# Side-chain changes in a minibinder against a diphthamide synthase domain-containing protein

The target is a bacterial diphthamide synthase domain-containing protein.

Target sequence: MNQPRPTLLSWSSGKDSAWALHQLRQDPSIALKGIFTTVNAEAERVAIHGVRQSLLRDQAEALGLPLYTINLPYPCSNDDYQAAMSAFHQWASEQGIECIAFGDLFLEDVRDYRIQTLEGTGLTPLFPLWGSDTTVLSHTMIEAGLKARISCIQNDKLPRHWLGQSFDFTLLDNLPAAIDPCGENGEFHTFCYDGPMFRRPIPVRCGEEVVQEFASFIDLLPIDDR

Starting binder sequence: GKNLSGIELYFNNSDDKLKAIAAQLREIAEKYKDDAKAIKEEFKKVFAAHGPGNKAVFKQLDKVPDDADALLEFGLRRAYIILMKVGP

Folding the sequences together gives this model.
Amino acid sequence: MNQPRPTLLSWSSGKDSAWALHQLRQDPSIALKGIFTTVNAEAERVAIHGVRQSLLRDQAEALGLPLYTINLPYPCSNDDYQAAMSAFHQWASEQGIECIAFGDLFLEDVRDYRIQTLEGTGLTPLFPLWGSDTTVLSHTMIEAGLKARISCIQNDKLPRHWLGQSFDFTLLDNLPAAIDPCGENGEFHTFCYDGPMFRRPIPVRCGEEVVQEFASFIDLLPIDDR
Amino acid sequence: GKNLSGIELYFNNSDDKLKAIAAQLREIAEKYKDDAKAIKEEFKKVFAAHGPGNKAVFKQLDKVPDDADALLEFGLRRAYIILMKVGP
């Protein structure tokens, strides 16, 4: 029989990536070798949601896995992005990685994008959470002890006071009915600071809020940031 | 070099890309305001240029009512979702 497949997980710092990691660790067909994240090199932050790179390193250490960062320039052209991703995929293949896993839940156009990006690379995309009932999944995460803070909201979906709040049953009970309980339509994003996948929590505190045209964010800072 | 804080620099970068895509979508919706077929065709080009076009996005766009305001609302929302899930 075949050996477990060496796999890297795309790491968003949020609850979906953390839960995907939890599932992959329980899959005997998978040898999880590390996590990776695109970062804005100049800002030292996650390219998508602005989480500090130091917090990513704290998460990786608490997960017990290597963190591989893909440094993107500012501004990042489509060509810059494609070149950085191609180089990473070639490196991963050369290290014997067979699979790249993603925490996507039900957005087919995002999944198709990821599949197309990996075509010709020799890397197989995996979607361990795909098709989950997000009401059931959000409850399962919280029941298992996953803890996260809301780090980003879509401005016409949620009011600003949701920033920094805990992802818990109270939050779910108060979500407007039209909002996906896992935020998969982009309604909110989270920073995951504790759960069954972490050896220890990652203490954070809330900082500045930043309001943009389409989204609002809250800076999360390490406590005693060493 | 700039002395902006990391939080200021990051958030300006993400917002700038989304604003650029939004401007393209708004320009198309205004230019072809009475021709929903043309709006759909041009939106597909924008999405393909700013990320790989794929059939799921195009299928969803084809289901939007033939109304320029509805098409623009869909386009802006989809651009937001893609950028916030995939990145630059």
């Amino acid at each position: 029989m075949n050996q477990p497949r060496p796999t890297l997980l795309s790491w968003s710092s949020g609850k979906d990536s953390a839960w995907a990691l939890h599932q992959l660790r329980q899959d005997p067909s998978i040898a999880l070798k590390g996590i990776f994240t695109t970062v804005n090199a100049e800002a030292e932050r996650v390219a998508i949601h602005g989480v500090r790179q130091s917090l990513l390193r704290d998460q990786a250490e608490a997960l017990g896995l290597p963190l591989y960062t893909i440094n993107l320039p500012y501004p990042c052209s489509n060509d810059d992005y494609q070149a950085a991703m191609s180089a990473f995929h070639q490196w991963a293949s050369e290290q014997g990685i067979e699979c790249i896993a993603f925490g996507d839940l039900f957005l087919e156009d995002v999944r198709d994008y990821r599949i197309q990006t990996l075509e010709g690379t020799g890397l197989t995309p995996l979607f361990p959470l795909w098709g989950s009932d997000t009401t059931v999944l959000s409850h399962t995460m919280i029941e298992a002890g996953l803890k996260a803070r809301i780090s980003c909201i879509q401005n016409d979906k949620l009011p600003r006071h949701w920033l920094g709040q805990s992802f818990d049953f109270t939050l779910l009970d108060n979500l407007p009915a039209a909002i996906d309980p896992c935020g998969e339509n982009g309604e909110f994003h989270t920073f995951c600071y504790d759960g069954p996948m972490f050896r220890r929590p990652i203490p954070v505190r809330c900082g500045e809020e930043v309001v943009q045209e389409f989204a609002s964010f809250i800076d999360l800072l390490p406590i005693d940031d060493r | 070099g700039k002395n902006l804080s990391g939080i200021e620099l990051y958030f300006n970068n993400s917002d700038d890309k989304l604003k650029a895509i939004a401007a393209q979508l708004r320009e198309i919706a205004e230019k072809y305001k009475d021709d929903a077929k043309a709006i759909k065709e041009e939106f597909k080009k924008v999405f393909a240029a700013h990320g790989p076009g794929n059939k799921a996005v195009f299928k969803q766009l084809d289901k939007v009512p033939d109304d320029a305001d509805a098409l623009l609302e869909f386009g802006l929302r989809r651009a937001y979702i893609i950028l916030m899930k995939v990145g630059p």

All structures and binding effects here come from calculation, not experiment.

## Aspartate 15 to asparagine and valine 86 to tyrosine

This pair of binder mutations lowers predicted affinity. In helix 1, Asp15 rests against target Gln212, which asparagine only grazes. In helix 4, Tyr86 keeps valine's contact with target Tyr113 and adds Val110, but nearby binder residues Tyr80 and Met84 lose interactions. The larger ring may disturb that helix, though either mutation could be responsible.

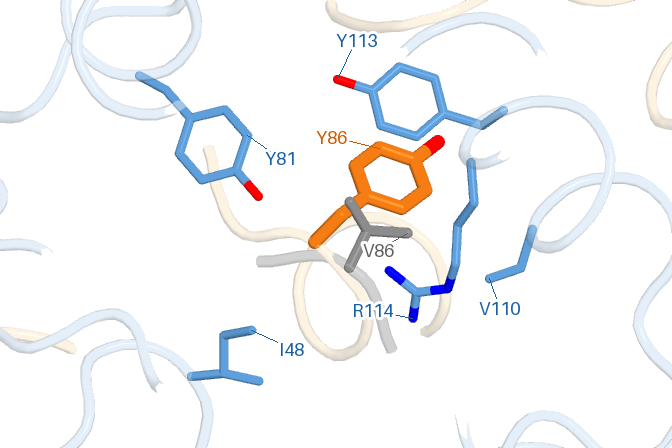
Valine 86 to tyrosine near target Val110 and Tyr113, with the old side chain gray, the new one orange and target residues blue. Each close-up shows one of several predicted models, with close polar atoms joined by dashes; a bond that most other predictions lack is treated as absent in the text.

## Tyrosine 10 to leucine

Leucine here leaves predicted affinity about the same. In helix 1, Tyr10 lies against target Arg45 and the loop from Ala47 to Gly50, hydrogen bonding to the loop's backbone. Leucine simply touches target Asn40 and Ala47. Tyrosine's extensive contacts apparently bring little net benefit.

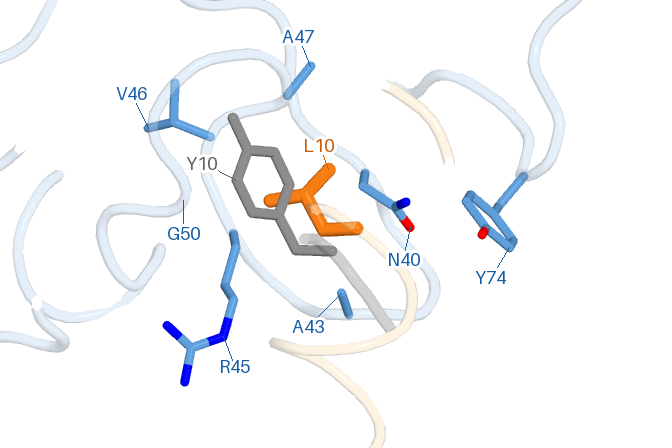
Tyrosine 10 to leucine beside target Asn40, Arg45 and Ala47.

## Glycine 53 to glutamine and valine 86 to leucine

With Gln53 and Leu86, the modelled interaction is essentially unchanged. Gly53, in a binder loop, skims target Gln116, whereas glutamine leans on Tyr113. Leu86 retains its own contact with that target ring and adds a backbone hydrogen bond to target Tyr81. Losses at binder Ala49 and Tyr80 may offset these gains.

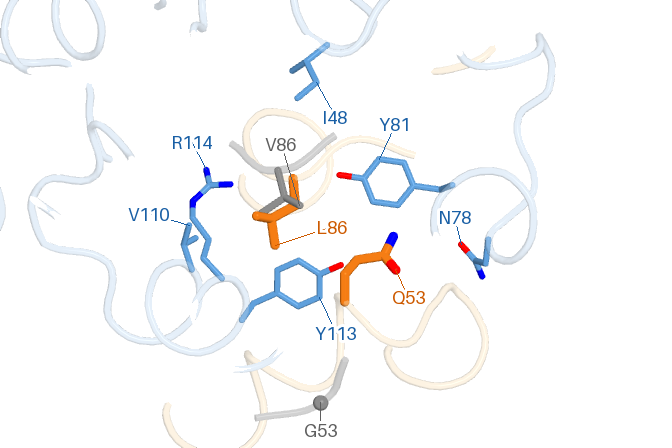
Glycine 53 to glutamine and valine 86 to leucine near target Tyr81 and Tyr113.

## Alanine 49 to histidine and lysine 85 to asparagine

The calculation disfavors this variant. In helix 4, Lys85 forms a salt bridge with target Glu184, which the shorter, neutral asparagine loses while still touching target Val110. In helix 2, His49 gives up alanine's backbone hydrogen bond to target Asn78. Either loss could matter.

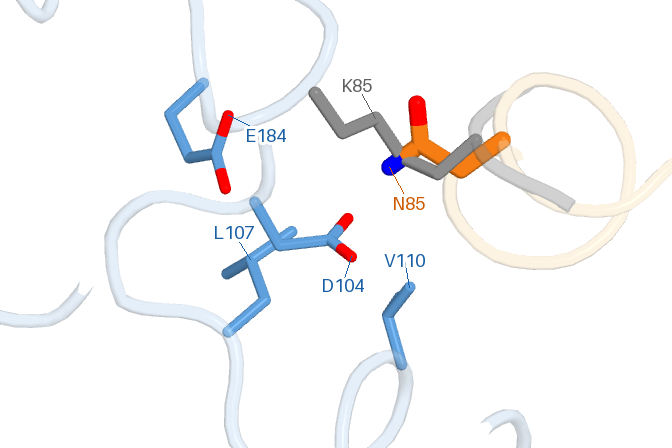
Lysine 85 to asparagine beside target Val110 and Glu184.

## Lysine 17 to histidine

Predicted affinity decreases with histidine at this helix 1 position. Lys17 hydrogen bonds to target Asn78, while His17 finds no lasting partner. Because the mutation stands alone, the cost belongs to it, probably because histidine lacks the reach and flexibility of lysine.

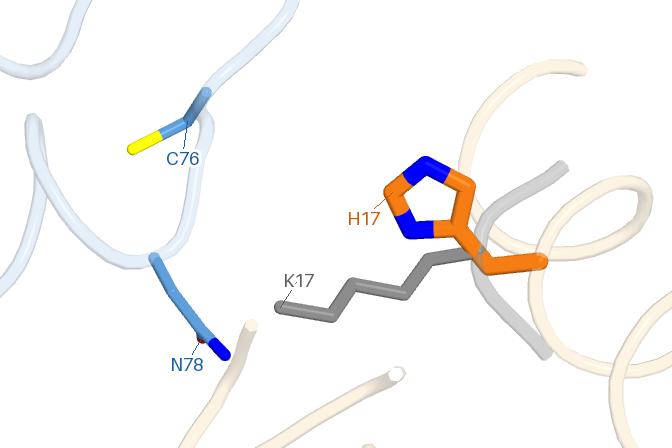
Lysine 17 to histidine near target Cys76 and Asn78.

## Leucine 9 to valine

Valine makes little difference to predicted affinity. In helix 1, Leu9 touches target Glu42 and Tyr74, and the shorter side chain keeps only Tyr74. The contact between a hydrocarbon side chain and the target's charged glutamate seems dispensable.

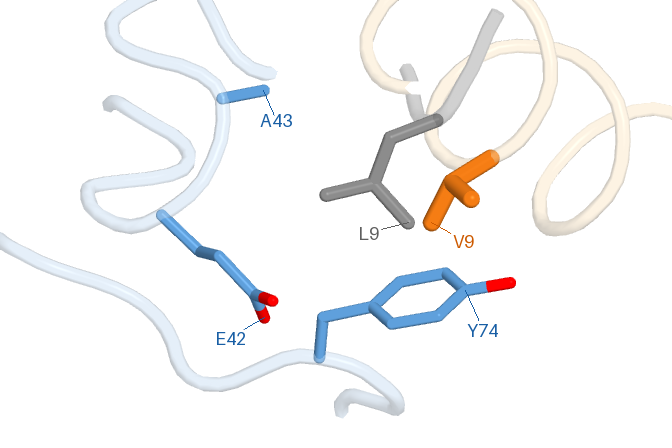
Leucine 9 to valine beside target Glu42, Ala43 and Tyr74.

## Glutamine 60 to arginine and isoleucine 81 to tyrosine

This combination is strongly disfavored by the calculation. Beforehand, Gln60 in helix 3 brushes target Asp109, and Ile81 in helix 4 sits against target Asn185. The variant cannot be placed reliably on the target, so its contacts are unknown. Tyrosine may fit poorly in isoleucine's space, but arginine could also contribute.

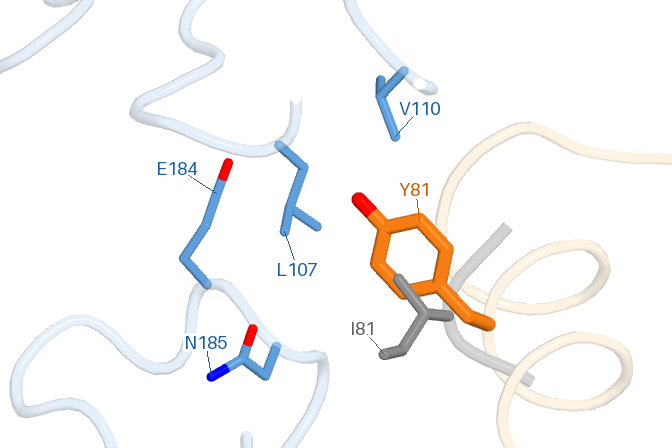
Isoleucine 81 to tyrosine with target Leu107, Val110 and Asn185.

## Arginine 77 to tryptophan and lysine 85 to glutamate

The modelled interaction gets weaker with these helix 4 mutations. Trp77 exchanges arginine's salt bridge to target Asp156 for contacts with target Leu107 and Asn185. Glu85 loses lysine's salt bridge to target Glu184 and scarcely reaches target Arg114. Putting a negative charge near an acidic partner is a plausible cause, although it is not tested alone.

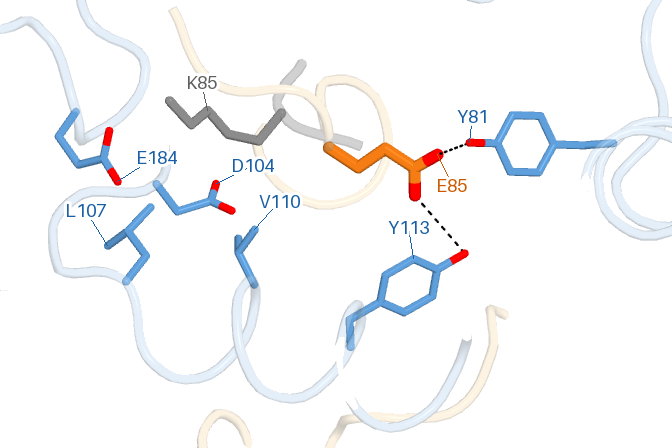
Lysine 85 to glutamate near target Asp104, Val110 and Glu184.

## Tyrosine 10 to leucine and alanine 56 to glutamine

Predicted affinity holds roughly steady with Leu10 and Gln56. Leucine again gives up tyrosine's hydrogen bonds to the target backbone. In helix 3, Gln56 keeps alanine's contact with target Asp109 and extends to Glu108, with no evident advantage over the leucine mutation alone.

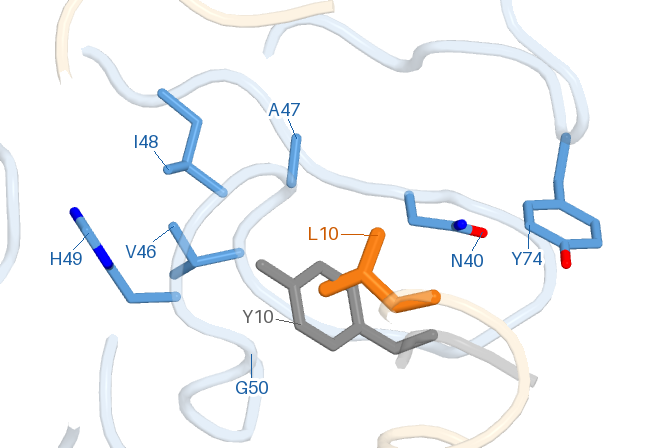
Tyrosine 10 to leucine beside target Asn40, Ala47, Ile48 and His49.

## Tyrosine 10 to histidine and leucine 18 to valine

Predicted affinity is lower for this helix 1 pair. His10 preserves tyrosine's hydrogen bond to target Ala47 but not those to Ile48 and His49. Val18, like leucine, touches target Phe214. Since Leu10 sheds all those bonds without penalty, the contacts do not readily explain the decrease.

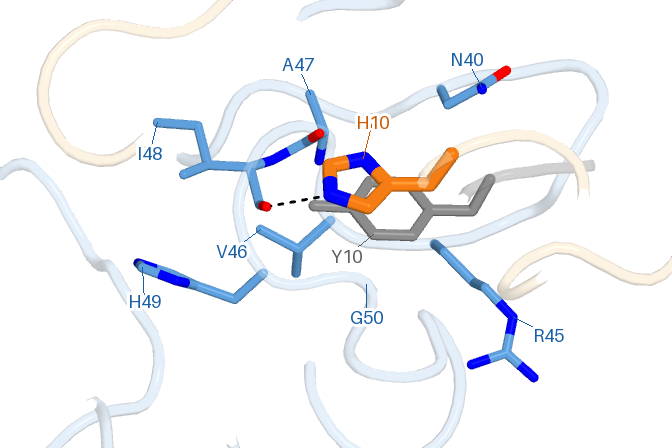
Tyrosine 10 to histidine near target Ala47, Ile48, His49 and Gly50.

## Arginine 78 to valine and lysine 85 to leucine

With both mutations in helix 4, predicted affinity decreases sharply. Binder Arg78 and Lys85 form salt bridges with target Asp109 and Glu184, respectively. The variant has no dependable bound structure, but neither hydrocarbon replacement can pair with a carboxylate, suggesting that positive charge matters along this face.

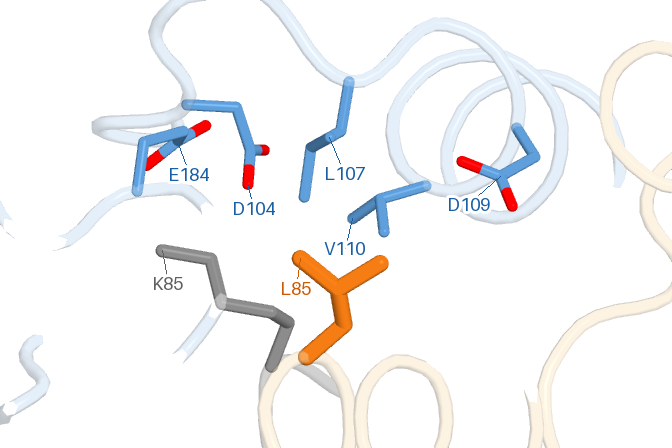
Lysine 85 to leucine, with the variant overlaid on the earlier design's pose, near target Asp109, Val110 and Glu184.

## Aspartate 15 to alanine and leucine 18 to phenylalanine

The calculation shows no clear preference for or against this pair. Ala15 drops aspartate's contact with target Gln212, while Phe18 takes leucine's place against target Phe214. Binder Met84 also loses its backbone hydrogen bond to target His49. That bond disappears in several disfavored variants too, but its loss evidently need not be costly.

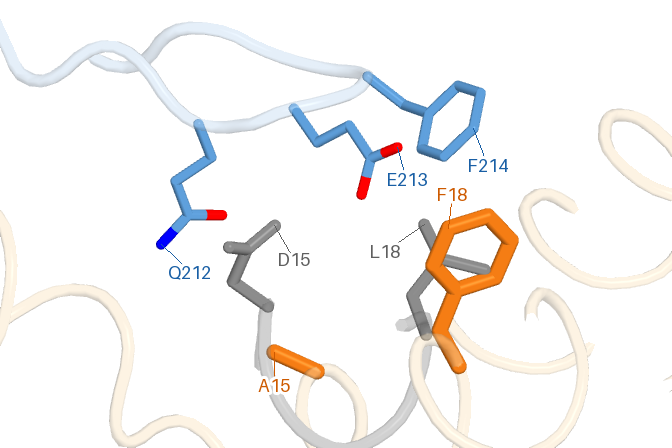
Aspartate 15 to alanine and leucine 18 to phenylalanine beside target Gln212, Glu213 and Phe214.

## Isoleucine 81 to serine and valine 86 to isoleucine

The modelled interaction gets much weaker, and the starting sequence remains the best design so far. Binder Ile81 and Val86 originally meet target Asn185 and Tyr113, but the variant's placement is too uncertain to interpret. Serine removes considerable nonpolar surface, making it a likelier culprit than the conservative change at position 86, though neither is isolated.

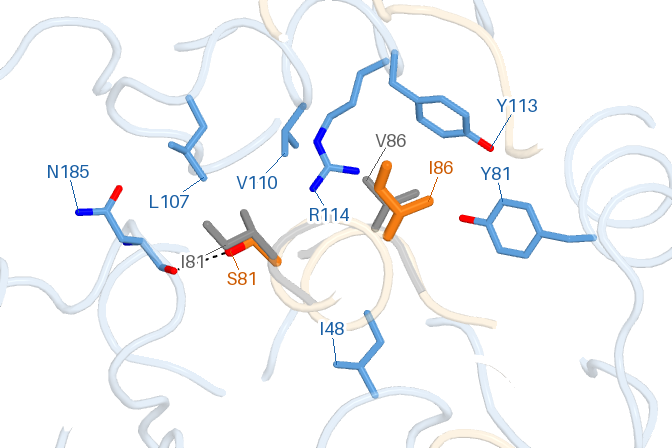
Isoleucine 81 to serine and valine 86 to isoleucine with target Val110, Tyr113 and Asn185.

## Tyrosine 10 to alanine and phenylalanine 11 to asparagine

Predicted affinity is far higher with Ala10 and Asn11, and this variant becomes the best design so far. Of tyrosine's partners, alanine keeps only target Arg45. Phe11 lies against target Val210, Gln212 and Phe217, whereas asparagine hydrogen bonds to Gln212 and touches target Ile48.

Their neighbors adjust too: binder Ile7 reaches target Phe217, the backbone of binder Leu9 bonds to target Asn40, and binder Asn12 meets target Tyr74. Removing two bulky rings may let helix 1 settle more comfortably, even though some contacts elsewhere disappear. The credit belongs to the pair.

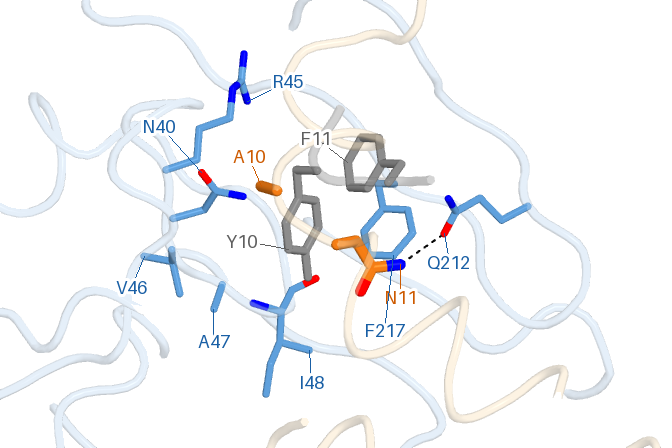
Tyrosine 10 to alanine and phenylalanine 11 to asparagine near target Arg45, Ile48, Gln212 and Phe217.

## Valine 57 to leucine and arginine 77 to glutamine

Added to Ala10 and Asn11, these mutations increase predicted affinity and are carried forward. Position 57 in helix 3 only grazes target Asp109 with either side chain. Arg77 has no persistent partner in the preceding design, while Gln77 hydrogen bonds to target Gln154 and the backbone of Asn185. A neutral amide seems well suited to that polar site, although Leu57 may help as well.

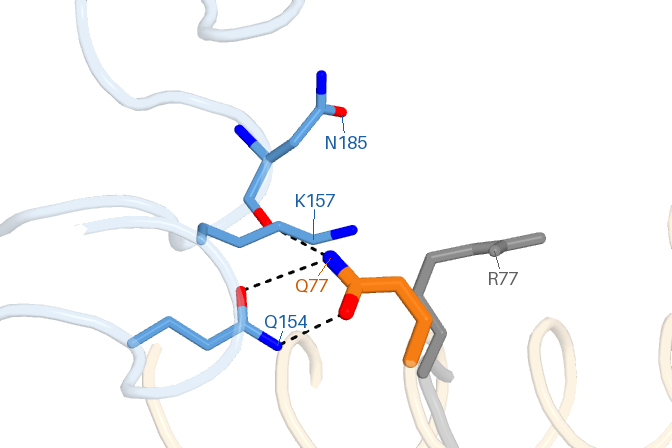
Arginine 77 to glutamine beside target Gln154, Lys157 and Asn185.

## Isoleucine 7 to glutamate and asparagine 13 to leucine

The calculation disfavors this helix 1 pair relative to the best design so far, so neither is kept. Glu7 loses isoleucine's contacts with target Val210, Phe217 and Asp219, a nonpolar and acidic patch that probably suits a carboxylate poorly. Leu13 adds packing against target Asn40 and Leu72 but forfeits asparagine's hydrogen bonds to the backbone of target Pro73 and Cys76. Both changes could contribute.

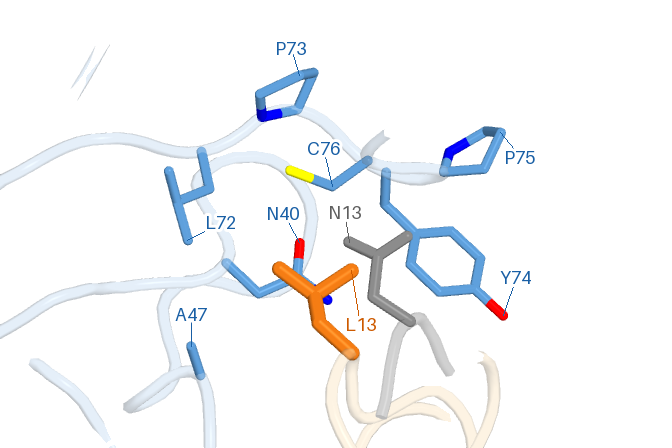
Asparagine 13 to leucine near target Asn40, Leu72, Pro73, Tyr74 and Cys76.

## Proline 52 to leucine

The modelled interaction gets stronger with Leu52, which joins the best design so far. Both proline and leucine make only glancing contact with target Tyr113. The gains appear nearby, where the backbones of binder Gly53 and Ala56 hydrogen bond to target Gln116 and Asp112, respectively. Proline's ring restricts the backbone, so replacing it may free this loop to approach the target helix.

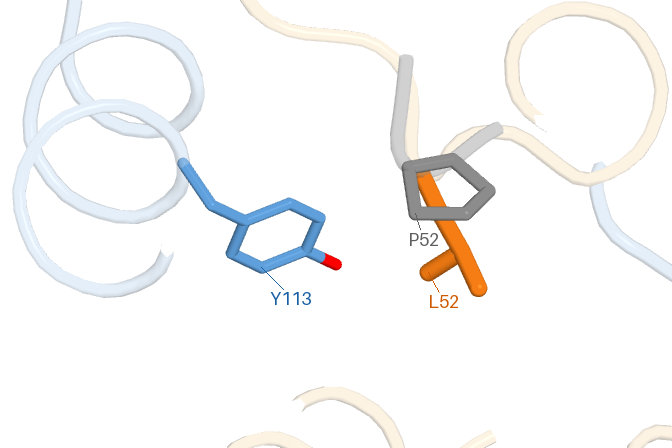
Proline 52 to leucine beside target Tyr113.

## The final design and what the predictions favor

The best design overall carries Ala10, Asn11, Leu52, Leu57 and Gln77. Its predicted affinity is far higher than that of the start, and its interface is modelled with confidence.

Final binder sequence: GKNLSGIELANNNSDDKLKAIAAQLREIAEKYKDDAKAIKEEFKKVFAAHGLGNKALFKQLDKVPDDADALLEFGLQRAYIILMKVGP

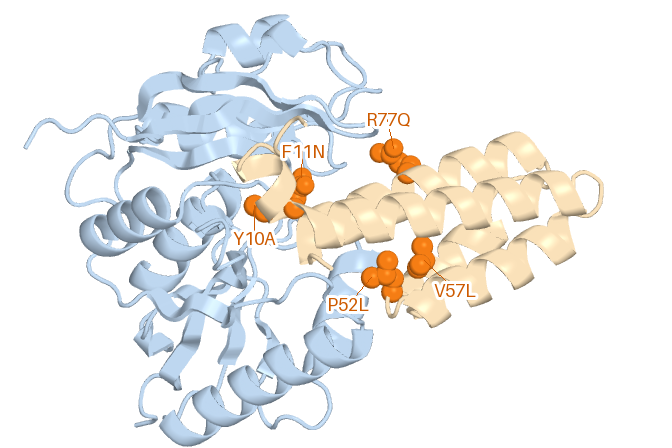
The final complex, with the target pale blue, the binder pale orange and side chains that differ from the start as orange spheres.

In helix 1, the predictions favor small Ala10 together with polar Asn11 over two aromatic rings. They also appear to favor nonpolar Ile7 against target Val210 and Phe217, an amide at position 13 for the target's loop backbone, and long, flexible Lys17 reaching target Asn78.

In helix 4, the favored pattern is positive charge at binder positions 78 and 85, facing target Asp109 and Glu184, with isoleucine at 81 and a hydrogen-bonding glutamine at 77. In the binder loop before helix 3, leucine is preferred to proline at 52.

The predictions argue against removing those positive charges, putting serine or tyrosine at 81, or introducing glutamate at 7 or histidine at 17. Apart from positions 17 and 52, these preferences rest on paired mutations, so each residue's share remains an inference.